Q: The target is a cyclophilin-like domain-containing protein from the Terrabacteria group.

Target sequence: MRLRVVIGDTTLTGRLFDNATARDLASQLPMTLTFGDLHGVEKGAPLPRKLSVDGMPAGDDPQVGDLGYWAPDGNLVLYYGDVAYWNGIMRIGHLDGDMDALATLSGDFSATVELVG

Starting minibinder sequence: MEGKIKIDGERYTEEEAKELFAKKAKETFTLKQFAEFAKDKDKAVEALAKQFKFDNKDDFFLMVDELMRVAKEALQ

Backbone model:
Amino acid sequence: MRLRVVIGDTTLTGRLFDNATARDLASQLPMTLTFGDLHGVEKGAPLPRKLSVDGMPAGDDPQVGDLGYWAPDGNLVLYYGDVAYWNGIMRIGHLDGDMDALATLSGDFSATVELVG
Amino acid sequence: MEGKIKIDGERYTEEEAKELFAKKAKETFTLKQFAEFAKDKDKAVEALAKQFKFDNKDDFFLMVDELMRVAKEALQ
Repeated sequence: MRLRVVIGDTTLTGRLFDNATARDLASQLPMTLTFGDLHGVEKGAPLPRKLSVDGMPAGDDPQVGDLGYWAPDGNLVLYYGDVAYWNGIMRIGHLDGDMDALATLSGDFSATVELVG
Repeated sequence: MEGKIKIDGERYTEEEAKELFAKKAKETFTLKQFAEFAKDKDKAVEALAKQFKFDNKDDFFLMVDELMRVAKEALQ
């Protein structure tokens, strides 16, 4: 399942994994969300409701470029730095290419997340 | 109690954790590692996660930033 994240003139493309949390997110797309930086390693946006975590592991160690869900706060997350393993991280997708576009964004930004095709 | 930061099973205030860390980092890491930490946050994240156990992500990243600050000071 392909998706894109549109930030002004920049479009990041990627895929959703085949898991319950990713499918629950997909059922609500498209969405326009406000992302903010967390710790210089991730961009997070609150979702309008918490997602299902049925069948998901307790946590994960995401890779740079992953799309994730931070279950404790109900946030959609774009990872652009190393965060190590944490309970509550659900890996739900992966963005193509490098994350330089995310790393250079400062402040809050609006992005539209949508399925492709 | 004000101390909420848990490191290796012990609780600290933010100020106590920073003081502990300024001392402990110099005892734990080499100057080569400090040079890496000063300019590469991912290296600081990896090293901190290997050396200390945190149970809260925000507290962990507070201490990653402190490690980078200490490393920058130590290099000149």

A: All structures and effects discussed here come from computation, not from experiment.

Q: The first trial puts glycine in place of the binder's Lys41. Does it match, exceed or fall short of its parent, the starting design?

A: Its predicted binding falls short. Lys41, on helix 3, hydrogen-bonds to the backbone of target His39 and rests against target Val41. The variant cannot be placed reliably on the target, but losing the side chain plausibly costs those interactions.

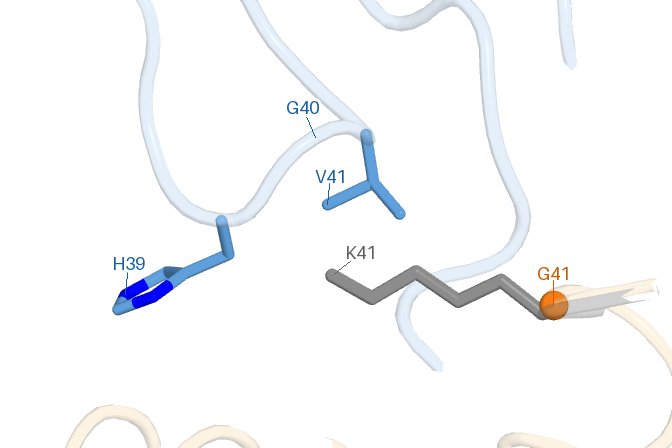
Glycine in place of Lys41, overlaid on the parent's pose, with the old side chain gray, the new residue orange and target His39, Gly40 and Val41 blue. Only one of the repeated predictions is pictured each time, with dashes for its possible hydrogen bonds; the discussion ignores those that don't recur across predictions.

Q: Is phenylalanine in place of binder Asn56 worth synthesizing for tighter binding?

A: No, it is predicted to bind worse. Asn56 sits in a loop and only grazes target Trp86. The variant has no dependable binding geometry, so the cause is unclear.

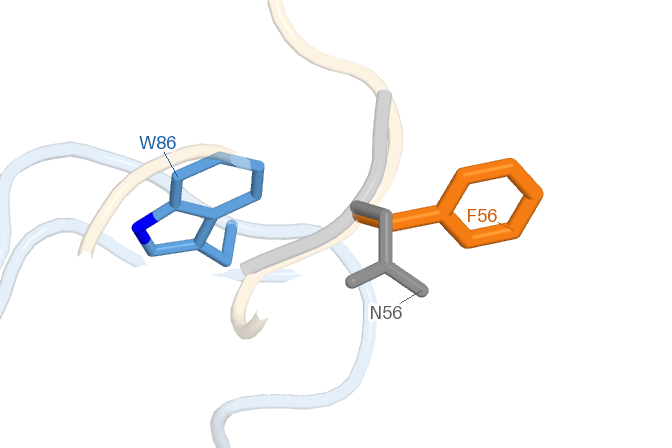
Phenylalanine in place of Asn56, overlaid on the parent's pose beside target Trp86.

Q: Is the binder better with glycine in place of Lys41, serine in place of Asp42 and arginine in place of Val45?

A: No, it is predicted to be worse. In the parent, Lys41 meets target His39 and Val41, Asp42 meets target Asp82, and Val45 lies against target Asp82 and Val83. The new contacts are uncertain, and the loss cannot be divided among the substitutions, although the glycine is unfavorable alone.

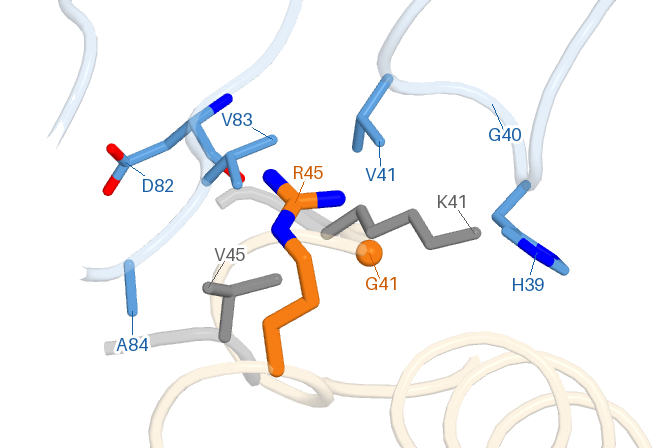
Arginine in place of Val45 and glycine in place of Lys41, with target His39, Val41, Asp82 and Val83.

Q: Does the binder gain or lose affinity with methionine in place of Val45 and leucines in place of Lys57 and Asp58?

A: It loses predicted affinity. On helix 4, Lys57 forms a salt bridge with target Glu42 and lies against target Trp70 and Trp86, while Asp58 hydrogen-bonds to target His39. Leucines can make neither polar interaction, which may matter. However, position 45 changes too, and no trustworthy complex emerges.

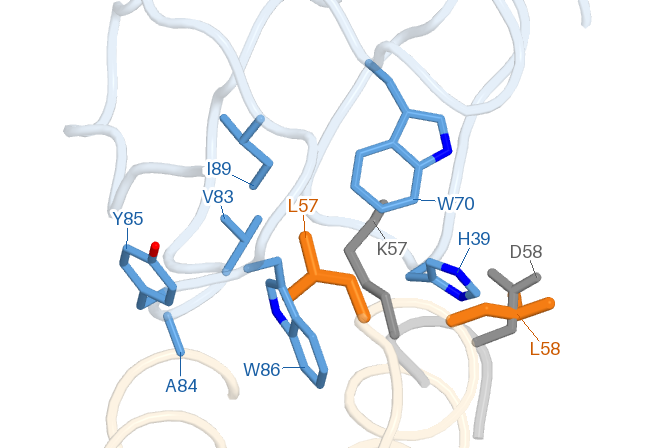
Leucines in place of Lys57 and Asp58, overlaid on the parent's pose near target His39, Trp70 and Trp86.

Q: With aspartate in place of Asn56, does the binder retain less affinity than the parent?

A: No, it is expected to retain about the same. These similarly sized residues both just brush target Trp86, and the added charge seems to matter little. The starting design remains the parent.

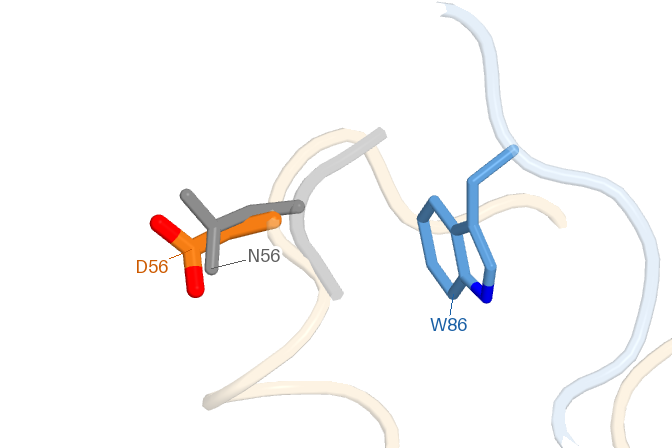
Aspartate in place of Asn56, beside target Trp86.

Q: Does serine in place of binder Asp42 weaken or strengthen binding?

A: It strengthens modelled binding. Asp42 touches target Asp82 and hydrogen-bonds to its backbone, bringing negative charges together. Serine also touches and hydrogen-bonds to Asp82 but is neutral, so it probably keeps the contact without the repulsion. This variant becomes the parent.

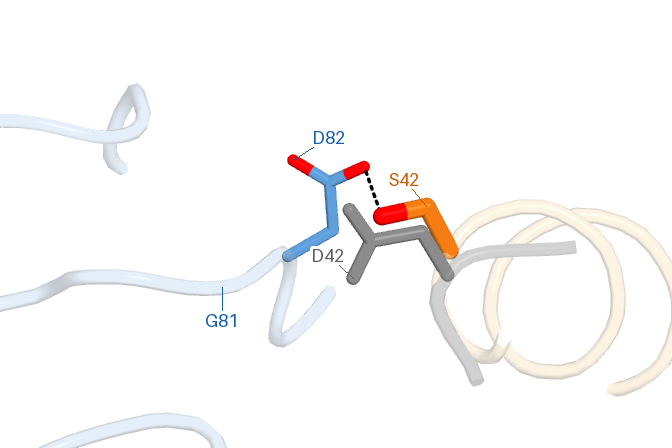
Serine in place of Asp42, with target Gly81 and Asp82.

Q: Does glutamine in place of binder Lys41 match, exceed or fall short of this new parent?

A: It falls short in the prediction. Lysine's hydrogen bond to the target His39 backbone and its packing against target Val41 give way to faint contact with target His39, Gly40 and Val41. Glutamine can donate hydrogen bonds, but may lack the reach or charge that suits this site.

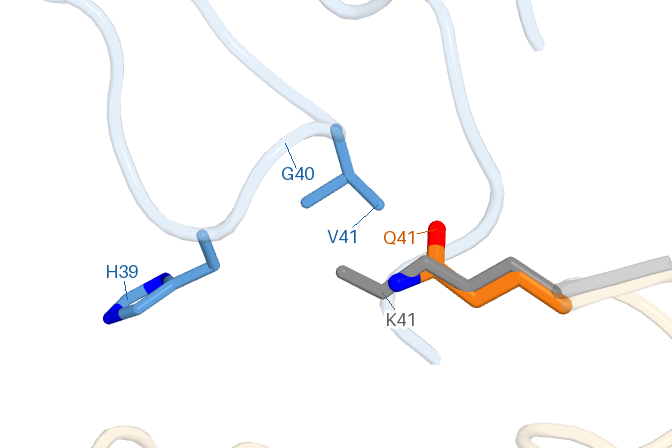
Glutamine in place of Lys41, with target His39, Gly40 and Val41.

Q: Is isoleucine in place of binder Phe61 worth making if I want tighter binding?

A: No, it is predicted to bind far worse. Phe61, on helix 4, nestles against target His39, Val41 and Val83. The variant has no reliable placement, but a smaller, branched side chain probably cannot span that patch as a flat ring does.

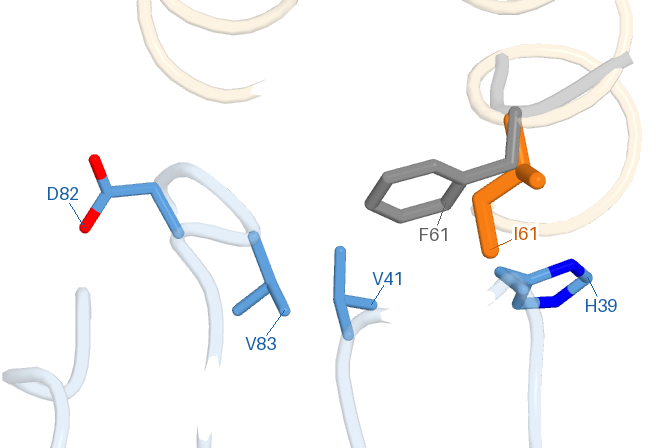
Isoleucine in place of Phe61, overlaid on the parent's pose near target His39, Val41 and Val83.

Q: Does tyrosine in place of Phe61 make the better binder?

A: No, it is predicted to be much worse. Tyrosine keeps the ring but adds a hydroxyl, which may be costly to bury near target Val41 and Val83. That is an inference, since the variant's position on the target is uncertain.

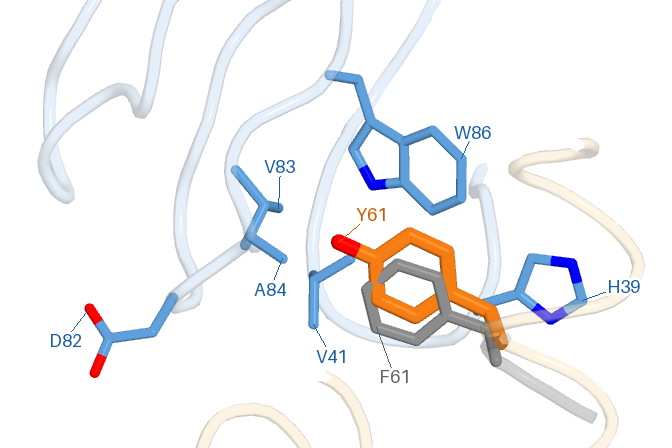
Tyrosine in place of Phe61, with target His39, Val41, Val83 and Trp86.

Q: Tell me whether lysine in place of binder Glu46 gains or loses affinity.

A: It gains computed affinity. Glu46, on helix 3, makes no consistent target contact in the parent, and in the starting design it lies near the like charge of target Asp82. Lysine forms a salt bridge with that aspartate, which likely explains the gain. The parent now carries Ser42 and Lys46.

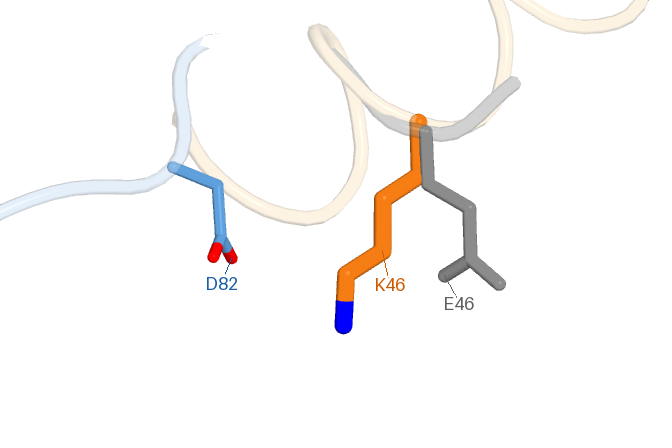
Lysine in place of Glu46, with target Asp82.

Q: Does the binder retain less affinity with valine in place of Phe21, aspartate in place of Asn56 and arginine in place of Lys57?

A: No, it is predicted to hold more. Position 21, on helix 1, has no lasting target contact either way, and position 56 still skims target Trp86. Arginine keeps lysine's salt bridge to target Glu42 and its contact with Trp86, and also reaches target Trp70, which lysine does not in this parent.

Arginine's flat, charged end suits aromatic neighbors, so it is a plausible contributor, especially as Asp56 alone changed little. Still, no trial separates it from Val21. All three substitutions pass into the parent.

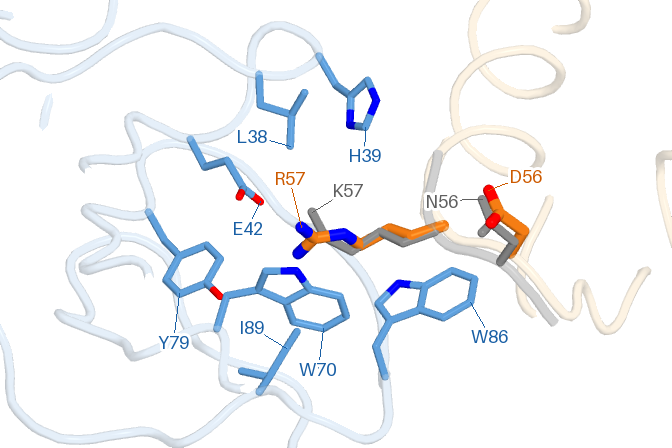
Arginine in place of Lys57 and aspartate in place of Asn56, with target Glu42, Trp70 and Trp86.

Q: Does lysine in place of binder Val45 weaken or strengthen binding?

A: It sharply weakens predicted binding. Valine fits against target Asp82 and Val83, whereas the lysine variant finds no convincing arrangement. Despite the acid nearby, this spot may be too confined for a long, charged side chain.

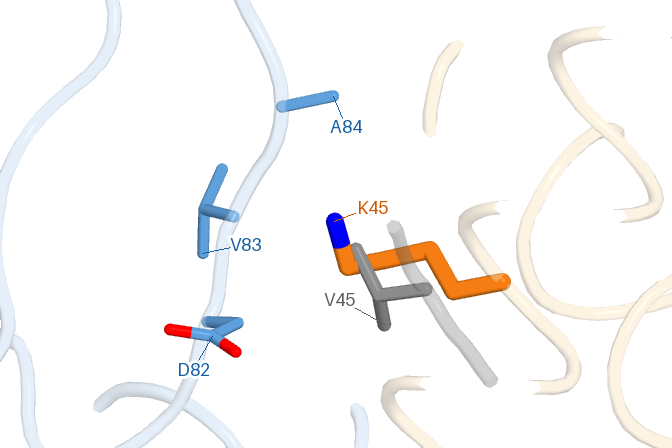
Lysine in place of Val45, with target Asp82, Val83 and Ala84.

Q: Does methionine in place of that same Val45 match, exceed or fall short of the parent?

A: Its modelled binding falls far short. Methionine keeps valine's contacts with target Asp82 and Val83 and adds target Ala84, so the contacts do not explain the loss. Together with the lysine result, it suggests that compact shape matters here.

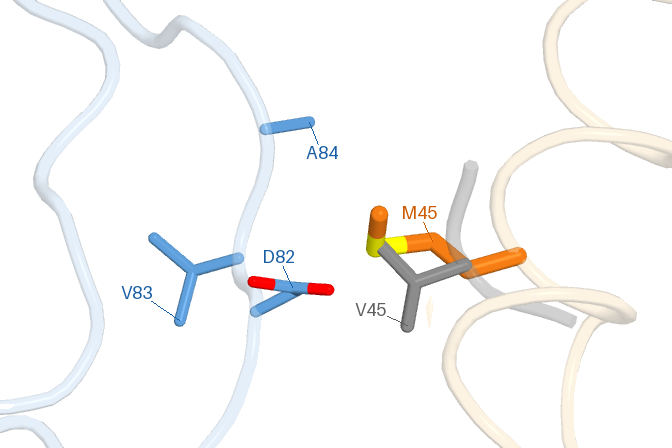
Methionine in place of Val45, with target Asp82, Val83 and Ala84.

Q: On the current parent, is glycine in place of Lys41 worth synthesizing for tighter binding?

A: No, it is expected to bind far worse. Glycine loses the hydrogen bond to the target His39 backbone and makes only glancing contact with His39 and target Val41. Binder Asp58 also loses its hydrogen bond to His39, so Lys41 may help seat the neighboring helix.

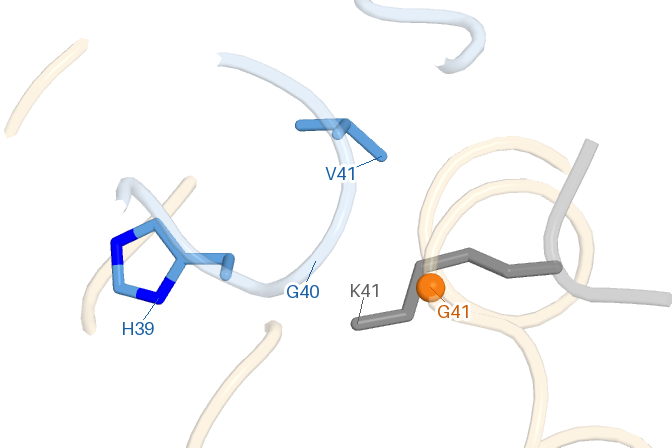
Glycine in place of Lys41, with target His39, Gly40 and Val41.

Q: And does tyrosine in place of Phe61 make this parent a better binder?

A: No, the prediction is far worse. Tyrosine still meets target His39 and Val41 but loses target Val83, and binder Val45 no longer rests against target Asp82. Accommodating the hydroxyl appears to disturb the fit along that target loop.

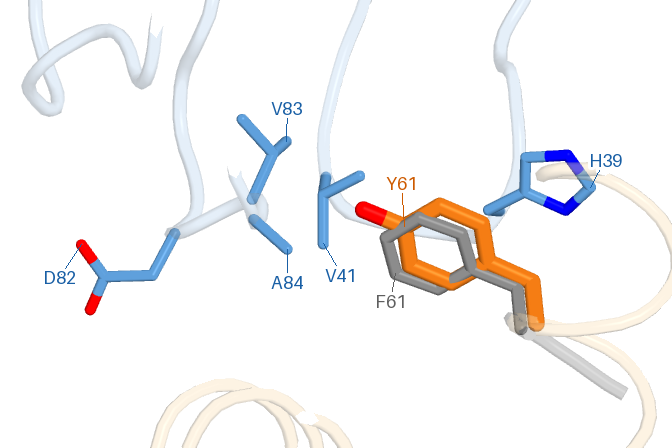
Tyrosine in place of Phe61, with target His39, Val41, Asp82 and Val83.

Q: Tell me whether the binder gains or loses affinity with histidine in place of Ser42, isoleucine in place of Phe54 and serine in place of Arg57.

A: It loses a great deal of predicted affinity. In the parent, Ser42 hydrogen-bonds to target Asp82, loop residue Phe54 lightly touches target Trp86, and Arg57 engages target Glu42, Trp70 and Trp86. Serine lacks arginine's charge and reach, but the variant's contacts are unresolved and no single substitution can be blamed.

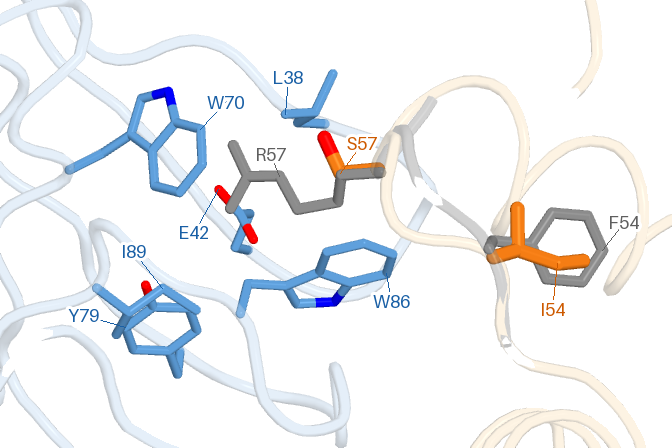
Serine in place of Arg57 and isoleucine in place of Phe54, overlaid on the parent's pose near target Glu42, Trp70 and Trp86.

Q: Which design ranks best overall?

A: The one carrying Val21, Ser42, Lys46, Asp56 and Arg57. It is predicted to bind far better than the starting design, and its interface is modelled with confidence.

Its sequence: MEGKIKIDGERYTEEEAKELVAKKAKETFTLKQFAEFAKDKSKAVKALAKQFKFDDRDDFFLMVDELMRVAKEALQ

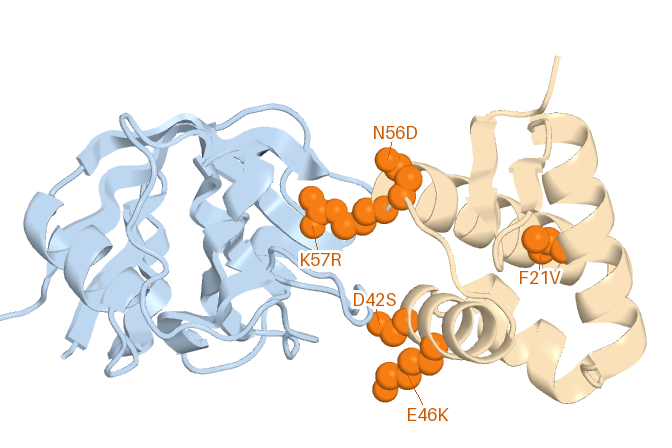
The whole final complex, with the target pale blue, the binder pale orange and side chains that differ from the start as orange spheres.

Q: What does this target want from a binder?

A: The predictions favor an interface carried by binder helices 3 and 4. On helix 3, they favor a long Lys41 reaching the target His39 backbone, and a group around target Asp82: small, neutral Ser42 for a hydrogen bond, compact Val45 for packing and positive Lys46 for a salt bridge.

On helix 4, they favor the nonpolar ring of Phe61 against target His39, Val41 and Val83, and a long, positive residue at 57, arginine in the best design, by target Glu42, Trp70 and Trp86. Binder Asp58 hydrogen-bonds to target His39 and binder Phe60 lies against target Trp86, though neither is varied alone.

The predictions argue against acidic side chains facing target Asp82 and, on the binder, against glycine or glutamine at 41, long side chains at 45, phenylalanine at 56, and isoleucine or even tyrosine at 61.